# Mutating an antibody Fv against a PPOX class oxidoreductase

The target was a PPOX class F420-dependent oxidoreductase from Amycolatopsis: MAKNAPPRRLDDAALSDFLAGHTFGALATVKRDGRPHLSTVLYAWDPETREIRISTTEDRLKVKQLRNNPTASLYVSSADHWSFAVVEGTAELSEVTRTPEGERRLYITLKTDKLYGTALDIA

The starting binder was an antibody Fv: VH: QVQLVQSGAEVKKPGSSVKVSCKASGGTSSNYVTSWVRQAPGQGLEWMGGIVSIIGKTNYAQKFQGRVTITADESTSTAYMELSSLRSEDTAVYYCARHSYPEDDPSSYRPTGEDIWGQGTTVTVSS VL: QSALTQPASVSASPGQSITISCTGTSSDDFGKGYVSWYQQHPGKAPKLLIFDDSKRPSGVSHRFSGSKSGNTASLTISGLQAEDEADYYCASSPKFFSDVFGTGTKVTVL

A model of the two together, with the target as the first chain:
Amino acid sequence: MAKNAPPRRLDDAALSDFLAGHTFGALATVKRDGRPHLSTVLYAWDPETREIRISTTEDRLKVKQLRNNPTASLYVSSADHWSFAVVEGTAELSEVTRTPEGERRLYITLKTDKLYGTALDIA
Amino acid sequence: QVQLVQSGAEVKKPGSSVKVSCKASGGTSSNYVTSWVRQAPGQGLEWMGGIVSIIGKTNYAQKFQGRVTITADESTSTAYMELSSLRSEDTAVYYCARHSYPEDDPSSYRPTGEDIWGQGTTVTVSS
Amino acid sequence: QSALTQPASVSASPGQSITISCTGTSSDDFGKGYVSWYQQHPGKAPKLLIFDDSKRPSGVSHRFSGSKSGNTASLTISGLQAEDEADYYCASSPKFFSDVFGTGTKVTVL
Repeated sequence: MAKNAPPRRLDDAALSDFLAGHTFGALATVKRDGRPHLSTVLYAWDPETREIRISTTEDRLKVKQLRNNPTASLYVSSADHWSFAVVEGTAELSEVTRTPEGERRLYITLKTDKLYGTALDIA
Repeated sequence: QVQLVQSGAEVKKPGSSVKVSCKASGGTSSNYVTSWVRQAPGQGLEWMGGIVSIIGKTNYAQKFQGRVTITADESTSTAYMELSSLRSEDTAVYYCARHSYPEDDPSSYRPTGEDIWGQGTTVTVSS
Repeated sequence: QSALTQPASVSASPGQSITISCTGTSSDDFGKGYVSWYQQHPGKAPKLLIFDDSKRPSGVSHRFSGSKSGNTASLTISGLQAEDEADYYCASSPKFFSDVFGTGTKVTVL
């Protein structure tokens, strides 16, 4: 059992399972000057709608950036960093609502345009 | 102060399902997890799973994977735990607990010391 | 995933100090997790005494202290009082909303 198998591309079902089995990811959004912005997010994946759901407050930079340019990607990695999945998509922002504590919150829904990733396993 | 009030005791037959509710009263931040923990008579505490209510993300202990379903209804501030295919060894007190988390600490969970438990729900599975 | 090992019981007289151990296995990710301690009186829900290995929530007596070294965590109760008679559980949370409880320790105040 000494040899590592090469990384392999995950098919659509495996990518969906990977996203469902993880909790945090790096969300890439686009600043006005074209530079990528990265932020860590807690997310949920819906395998039936193929959407990512994120809850955040309206004052975050990612929200301002998505109002200007809805293009975004989510990168999700295994703990050992040898496996990952990427959701490339288009974001929709919900209406802002106020929590009982007075927070102004909204949902980011990332609609999947492309899904890809690889894994390193020992077969 | 937030209180968690659980649904009342239930007596069930083997092979059936039970759904326990856990309603929060009072205001808290949106950053919390609701966990379900059970305790069989004379036994220790056993974590079953949890849910990040605001986004609907669940995680289940491997022992209960496939038999447990945890959901939340944000409009009523209520979480639910449903356990199917009940057996006599599922006889236990079922607790819900709410744990806060920092919004921007994605790489590790760090407890905040804010920990609220429901009163427990006794489920008896009799043959 | 193994439960964390605790002694089944510990007893002492009022005013004395006791220490309860909580030991994980090397395969448990115990060293990566944060340890909590819970007190449970009969018929009641658990109450958090210690979080983040050694921190006390607001309102918890300074008589309770926690520590962790290597693969073992400890809860110390100093100045033992009658109301300390209860069951005590450690818990480890090695990753977000994933918990492992200890086997529990019954404390008897003599």

The site spanned target strands carrying F24, T40 to A44, R53 to S55, T99, E103, R105 and Y107, flanked by helical L19 and A20 and loop residues H22, T23, R60, P100 and E101. Residues are numbered sequentially along each chain, not by an antibody scheme.

All structures and binding outcomes were computed, and none was measured experimentally. Each step was compared with its parent, the best design up to that point.

## Step 1: heavy S29N and Y101F

Heavy S29 in CDR-H1 made a backbone hydrogen bond with target E101, and heavy Y101 in CDR-H3 rested against target L42. Mutating them to asparagine and phenylalanine gave a large predicted loss. The variant could not be placed reliably, leaving it unclear whether the bulkier amide or the missing hydroxyl mattered.

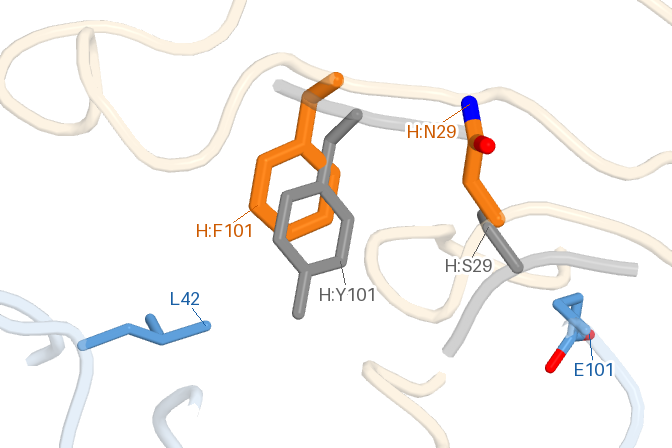
Heavy Y101F and S29N near target L42 and E101, with old side chains gray, new ones orange and target residues blue. Dashes in these pictures mark polar contacts in a single prediction; the text follows the consensus of the predictions, so the two can differ.

## Step 2: heavy S30T, I55Y and D105E, light F96D

Heavy S30 lay against target R105, heavy I55 in CDR-H2 against target L42, Y43, A44 and I54, and light F96 in CDR-L3 against target T23, F24 and L42. Heavy D105 had no stable contact. Predicted binding fell sharply, and no dependable pose emerged. Tyrosine may have crowded the isoleucine's niche, and aspartate would bring charge to a largely nonpolar patch.

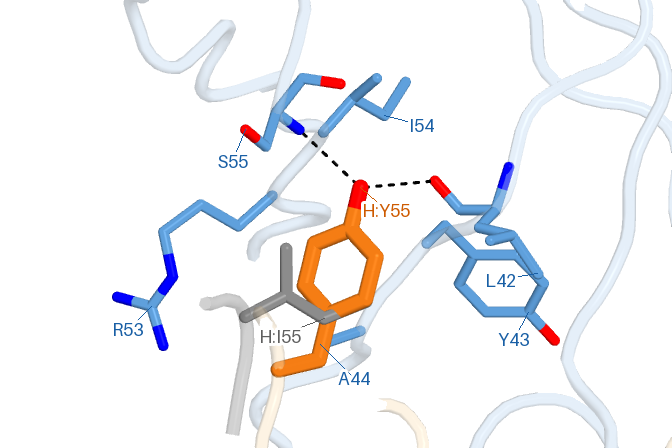
Heavy I55Y among target L42, Y43, A44, R53, I54 and S55.

## Step 3: heavy P102D and D104T

Within CDR-H3, heavy P102 made no lasting contact, whereas heavy D104 formed a salt bridge with target R60. The two mutations brought a clear predicted gain, and the variant became the parent. Neither new residue held the target steadily, so the salt bridge appeared dispensable. The contacts did not explain the gain, though removing proline may have let the loop settle differently.

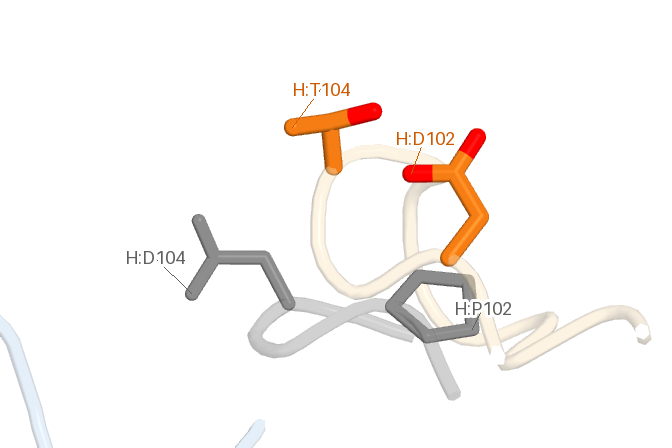
Heavy D104T and P102D, with the old binder laid onto the new pose and no target residue near enough to draw.

## Step 4: heavy Y101V, light F97Y

Heavy Y101 leaned on target L42, while light F97 only grazed target T23. A predicted loss followed. Valine failed to reach L42, and light Y97 remained peripheral. Heavy S30 and I55 found new contacts, but heavy I54 stopped packing against target Y107, and heavy I55 left target I54 and S55. Shortening heavy Y101 may have unsettled the neighboring loop.

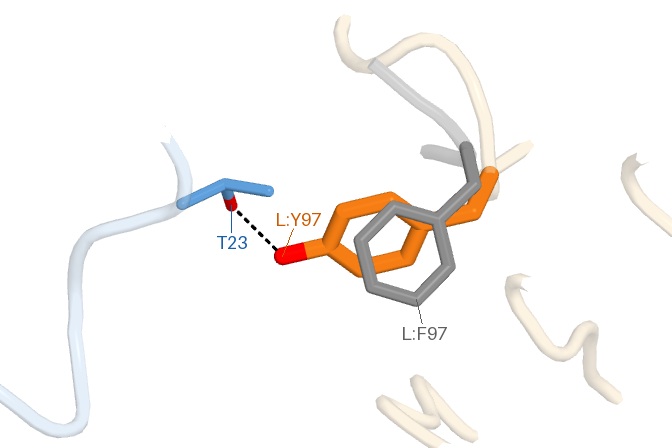
Light F97Y beside target T23.

## Step 5: heavy K57A and Y109L

Heavy K57 in CDR-H2 hydrogen-bonded to the backbone of target A20 and H22 and lay along target T23 and A44. Heavy Y109 in CDR-H3 covered target F24 and L42. The predicted loss was large. Alanine kept only A44, and leucine only F24. Losing the lysine was a plausible cause, since its amine can donate to backbone carbonyls beyond alanine's reach.

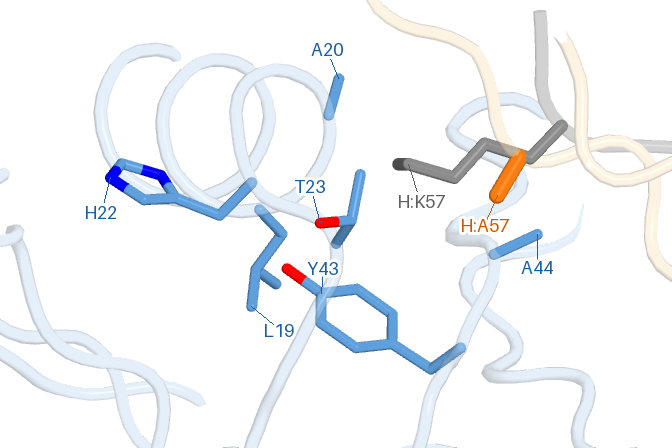
Heavy K57A with target L19, A20, H22, T23, Y43 and A44.

## Step 6: heavy S30G, light F96Y

In the parent, heavy S30 hydrogen-bonded to target E103 and touched target R105, while light F96 sat on target T23, F24 and L42. These small chemical changes produced a steep predicted loss, with no trustworthy pose. Glycine removed a hydrogen-bonding hydroxyl, and tyrosine added one near nonpolar surface; either could have been costly.

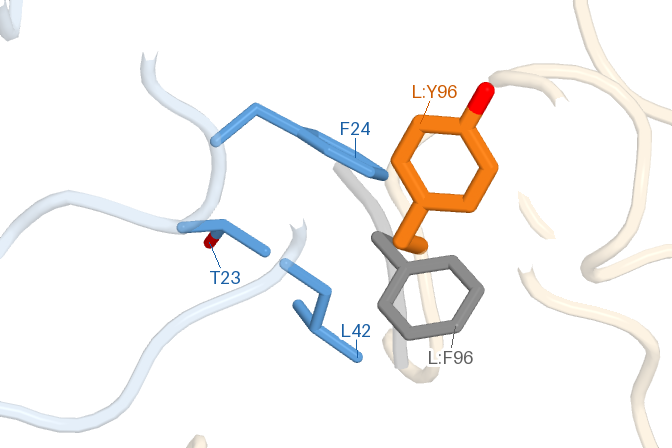
Light F96Y against target T23, F24 and L42.

## Step 7: heavy Y101E and Y109V

Both heavy-chain tyrosines contacted target L42, and heavy Y109 also reached target F24. Replacing them caused a large predicted loss and left the binder's placement uncertain. Glutamate probably suited the leucine surface poorly, although its effect could not be separated from that of valine.

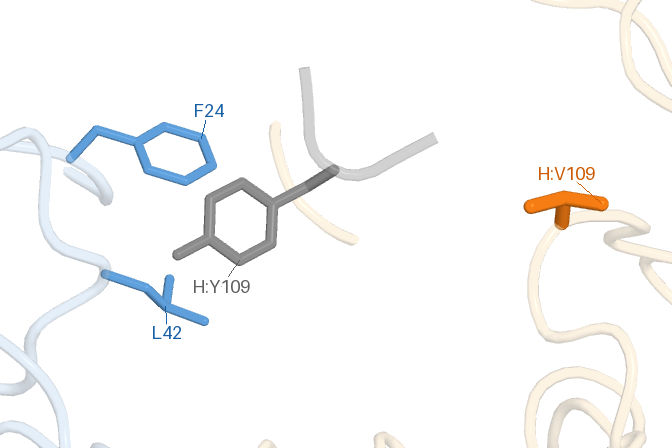
Heavy Y109V near target F24 and L42, with the variant laid onto the earlier design's pose.

## Step 8: heavy S53P, I54N, D105S and Y109S

Heavy I54 in CDR-H2 packed against target S55 and Y107 and made a backbone hydrogen bond with the latter. Heavy Y109 covered target F24 and L42, while heavy S53 and D105 had no stable partners. Together the mutations yielded a clear predicted gain and were carried forward.

Heavy N54 retained only target S55, and the other new residues made no steady contact. Elsewhere, heavy S30 gained a backbone hydrogen bond with target E103, and heavy S30 and N31 both bonded to target R105, which lost its salt bridge to heavy E103. This polar network may have outweighed the lost packing, but no single mutation could be credited. Heavy Y109 was evidently replaceable here, pointing suspicion toward its companion mutations in steps 5 and 7.

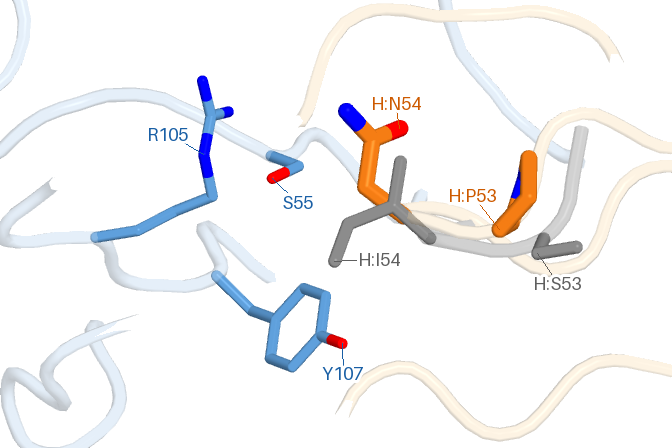
Heavy I54N and S53P near target S55, R105 and Y107.

## Step 9: heavy N31H and Y32N, light F96L and F97Y

Heavy N31 hydrogen-bonded to target R105, and light F96 covered target T23, F24 and L42. Heavy Y32 and light F97 merely brushed target E101 and T23, respectively. The variant suffered a large predicted loss and had no reliable pose. Disturbing a polar contact and an aromatic one together may have been too much.

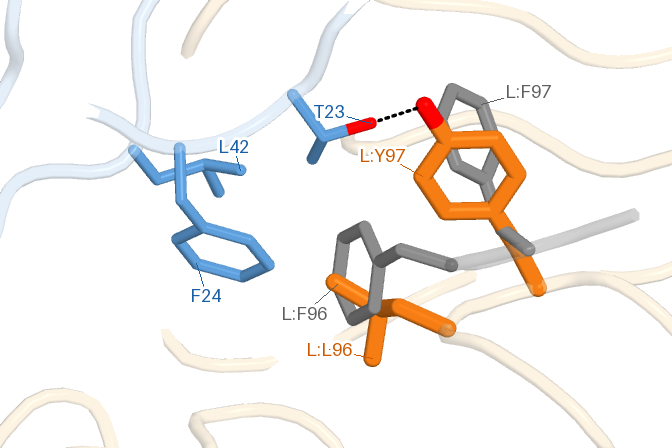
Light F96L and F97Y beside target T23, F24 and L42.

## Step 10: heavy S30N, N31H and K57T, light F96E

Heavy S30 and N31 supplied hydrogen bonds to target R105, with S30 also bonding to target E103. Heavy K57 held the backbone of target A20 and H22, and light F96 occupied the patch around target F24. Predicted binding dropped heavily, and the complex could not be modelled with confidence. Threonine was probably too short to replace lysine, and glutamate too polar to replace phenylalanine.

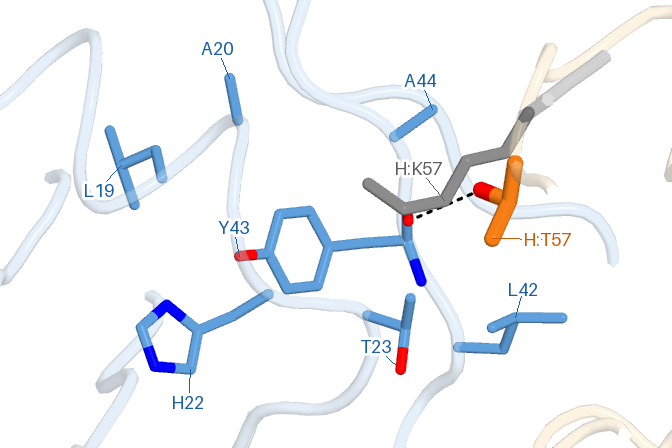
Heavy K57T with target L19, A20, H22, T23, L42, Y43 and A44.

## Step 11: light S98T and D99L

Neither light S98 nor light D99, both in CDR-L3, touched the target consistently. Their mutation led to a large predicted loss. The replacements also made no steady contact, while heavy E103 traded packing on target F24 for a salt bridge with target R105. This hardly explained so large an effect; the original residues may have supported the loop's shape.

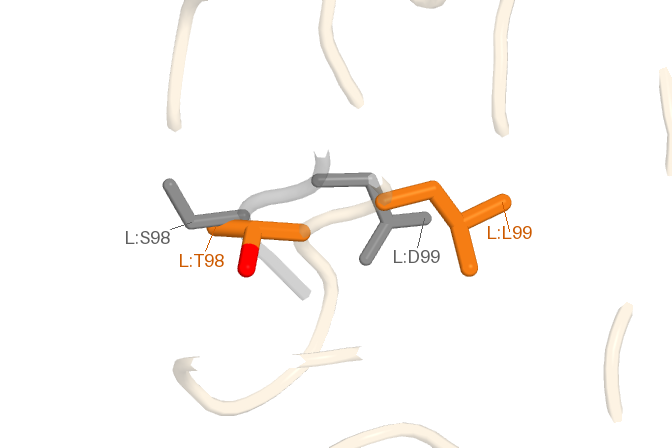
Light S98T and D99L, with no target residue close enough to draw.

## Step 12: heavy S30R, Y32W and N54R, light F97Y

Heavy S30 bonded to target E103 and R105, and heavy N54 rested on target S55. Heavy Y32 and light F97 skimmed target E101 and T23, respectively. The result was a severe predicted loss.

Heavy R30 and W32 had no stable contacts, light Y97 stayed marginal, and heavy N31 lost its bond to target R105. Heavy R54 gained a backbone hydrogen bond with target Y107 but brought its positive charge against target R105. Repulsion and the broken CDR-H1 network probably outweighed new CDR-H3 contacts.

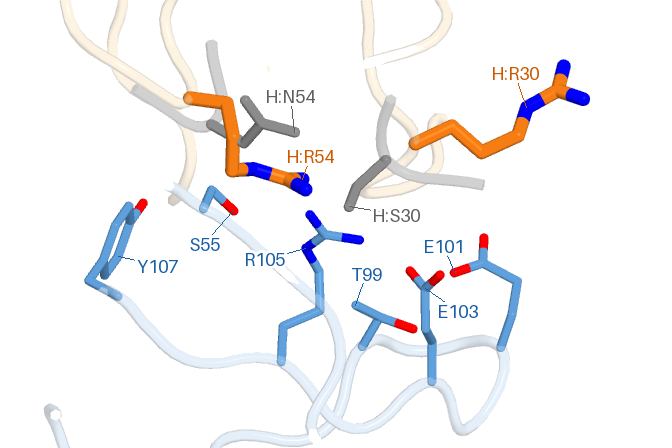
Heavy N54R and S30R among target S55, T99, E101, E103, R105 and Y107.

## Step 13: heavy T28I, light F96L

Heavy T28 in CDR-H1 lightly touched target E101 and E103, and light F96 spanned target T23, F24 and L42. Again the predicted loss was large. Isoleucine stayed at the margin, and leucine reached only L42, suggesting that the ring's breadth mattered. Despite some new contacts, heavy S30 lost its backbone bond with target E103, and heavy framework residue S77 lost its hydrogen bond to target E101.

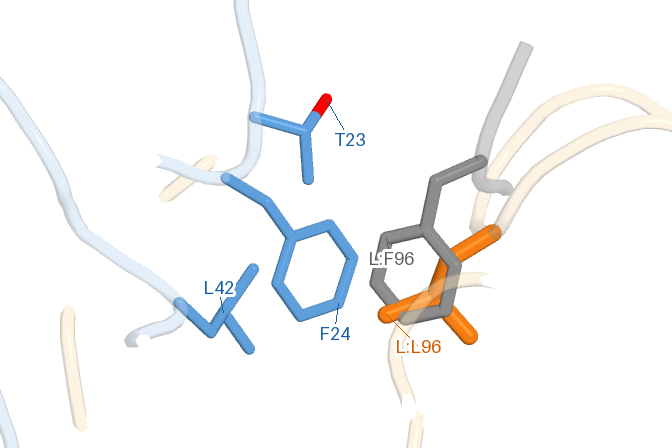
Light F96L with target T23, F24 and L42.

## Step 14: heavy T28W and T104V

Heavy T28 bordered target E101 and E103, while heavy T104 just reached target R60. Making both more hydrophobic gave a large predicted loss. Tryptophan only grazed target T99 and P100, and valine target T40 and R60. Other contacts formed, but the same heavy S30 and S77 bonds disappeared as in step 13. Bulk at heavy position 28 may therefore have displaced this polar edge.

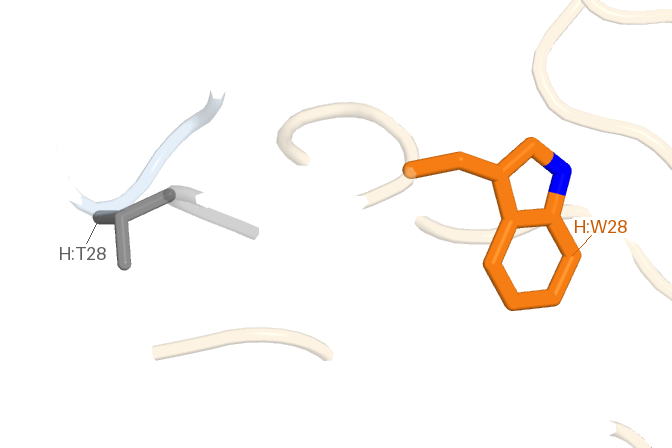
Heavy T28W, with the old binder laid onto the new pose and no target residue within drawing range.

## The final design and what the target favors

The best design came from step 8: VH: QVQLVQSGAEVKKPGSSVKVSCKASGGTSSNYVTSWVRQAPGQGLEWMGGIVPNIGKTNYAQKFQGRVTITADESTSTAYMELSSLRSEDTAVYYCARHSYDETSPSSSRPTGEDIWGQGTTVTVSS VL: QSALTQPASVSASPGQSITISCTGTSSDDFGKGYVSWYQQHPGKAPKLLIFDDSKRPSGVSHRFSGSKSGNTASLTISGLQAEDEADYYCASSPKFFSDVFGTGTKVTVL

It carried heavy S53P, I54N, P102D, D104T, D105S and Y109S, with the light chain unchanged. Its predicted gain over the start was large, and its interface was modelled with moderate confidence.

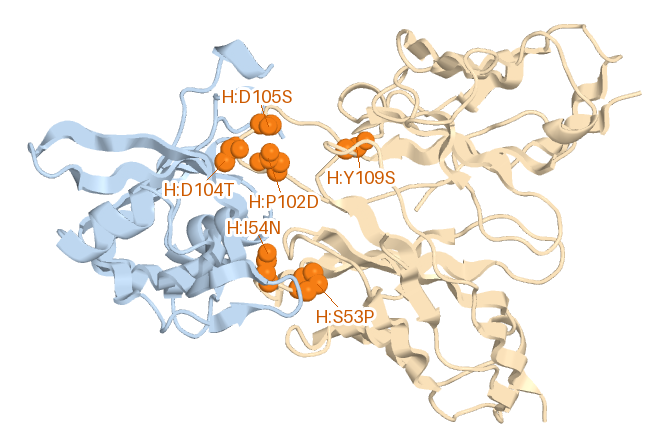
The final complex, with the target pale blue, the binder pale orange and side chains differing from the start as orange spheres.

Because mutations always came in groups, preferences at single positions remain inferences. The predictions favored nonpolar cover around target L42: aliphatic heavy V52 and I55, tyrosine at heavy 101, and phenylalanine at light 96, which also reached target T23 and F24. Heavy E103 added packing against target F24 and T40.

Around this center, they favored a long hydrogen-bond donor, heavy K57, for the backbone of target A20 and H22, and small neutral polar residues, heavy S30 and N31, facing target E103 and R105. Heavy N54 rested on target S55, and heavy framework residues E74 and S77 bonded to target Y107 and E101.

The salt bridges to target R60 and R105 appeared expendable. The predictions argued against charge on the L42 patch, arginine beside target R105, hydrophobic bulk at heavy 28, and assuming that residues without contacts, such as light S98 and D99, can be changed freely.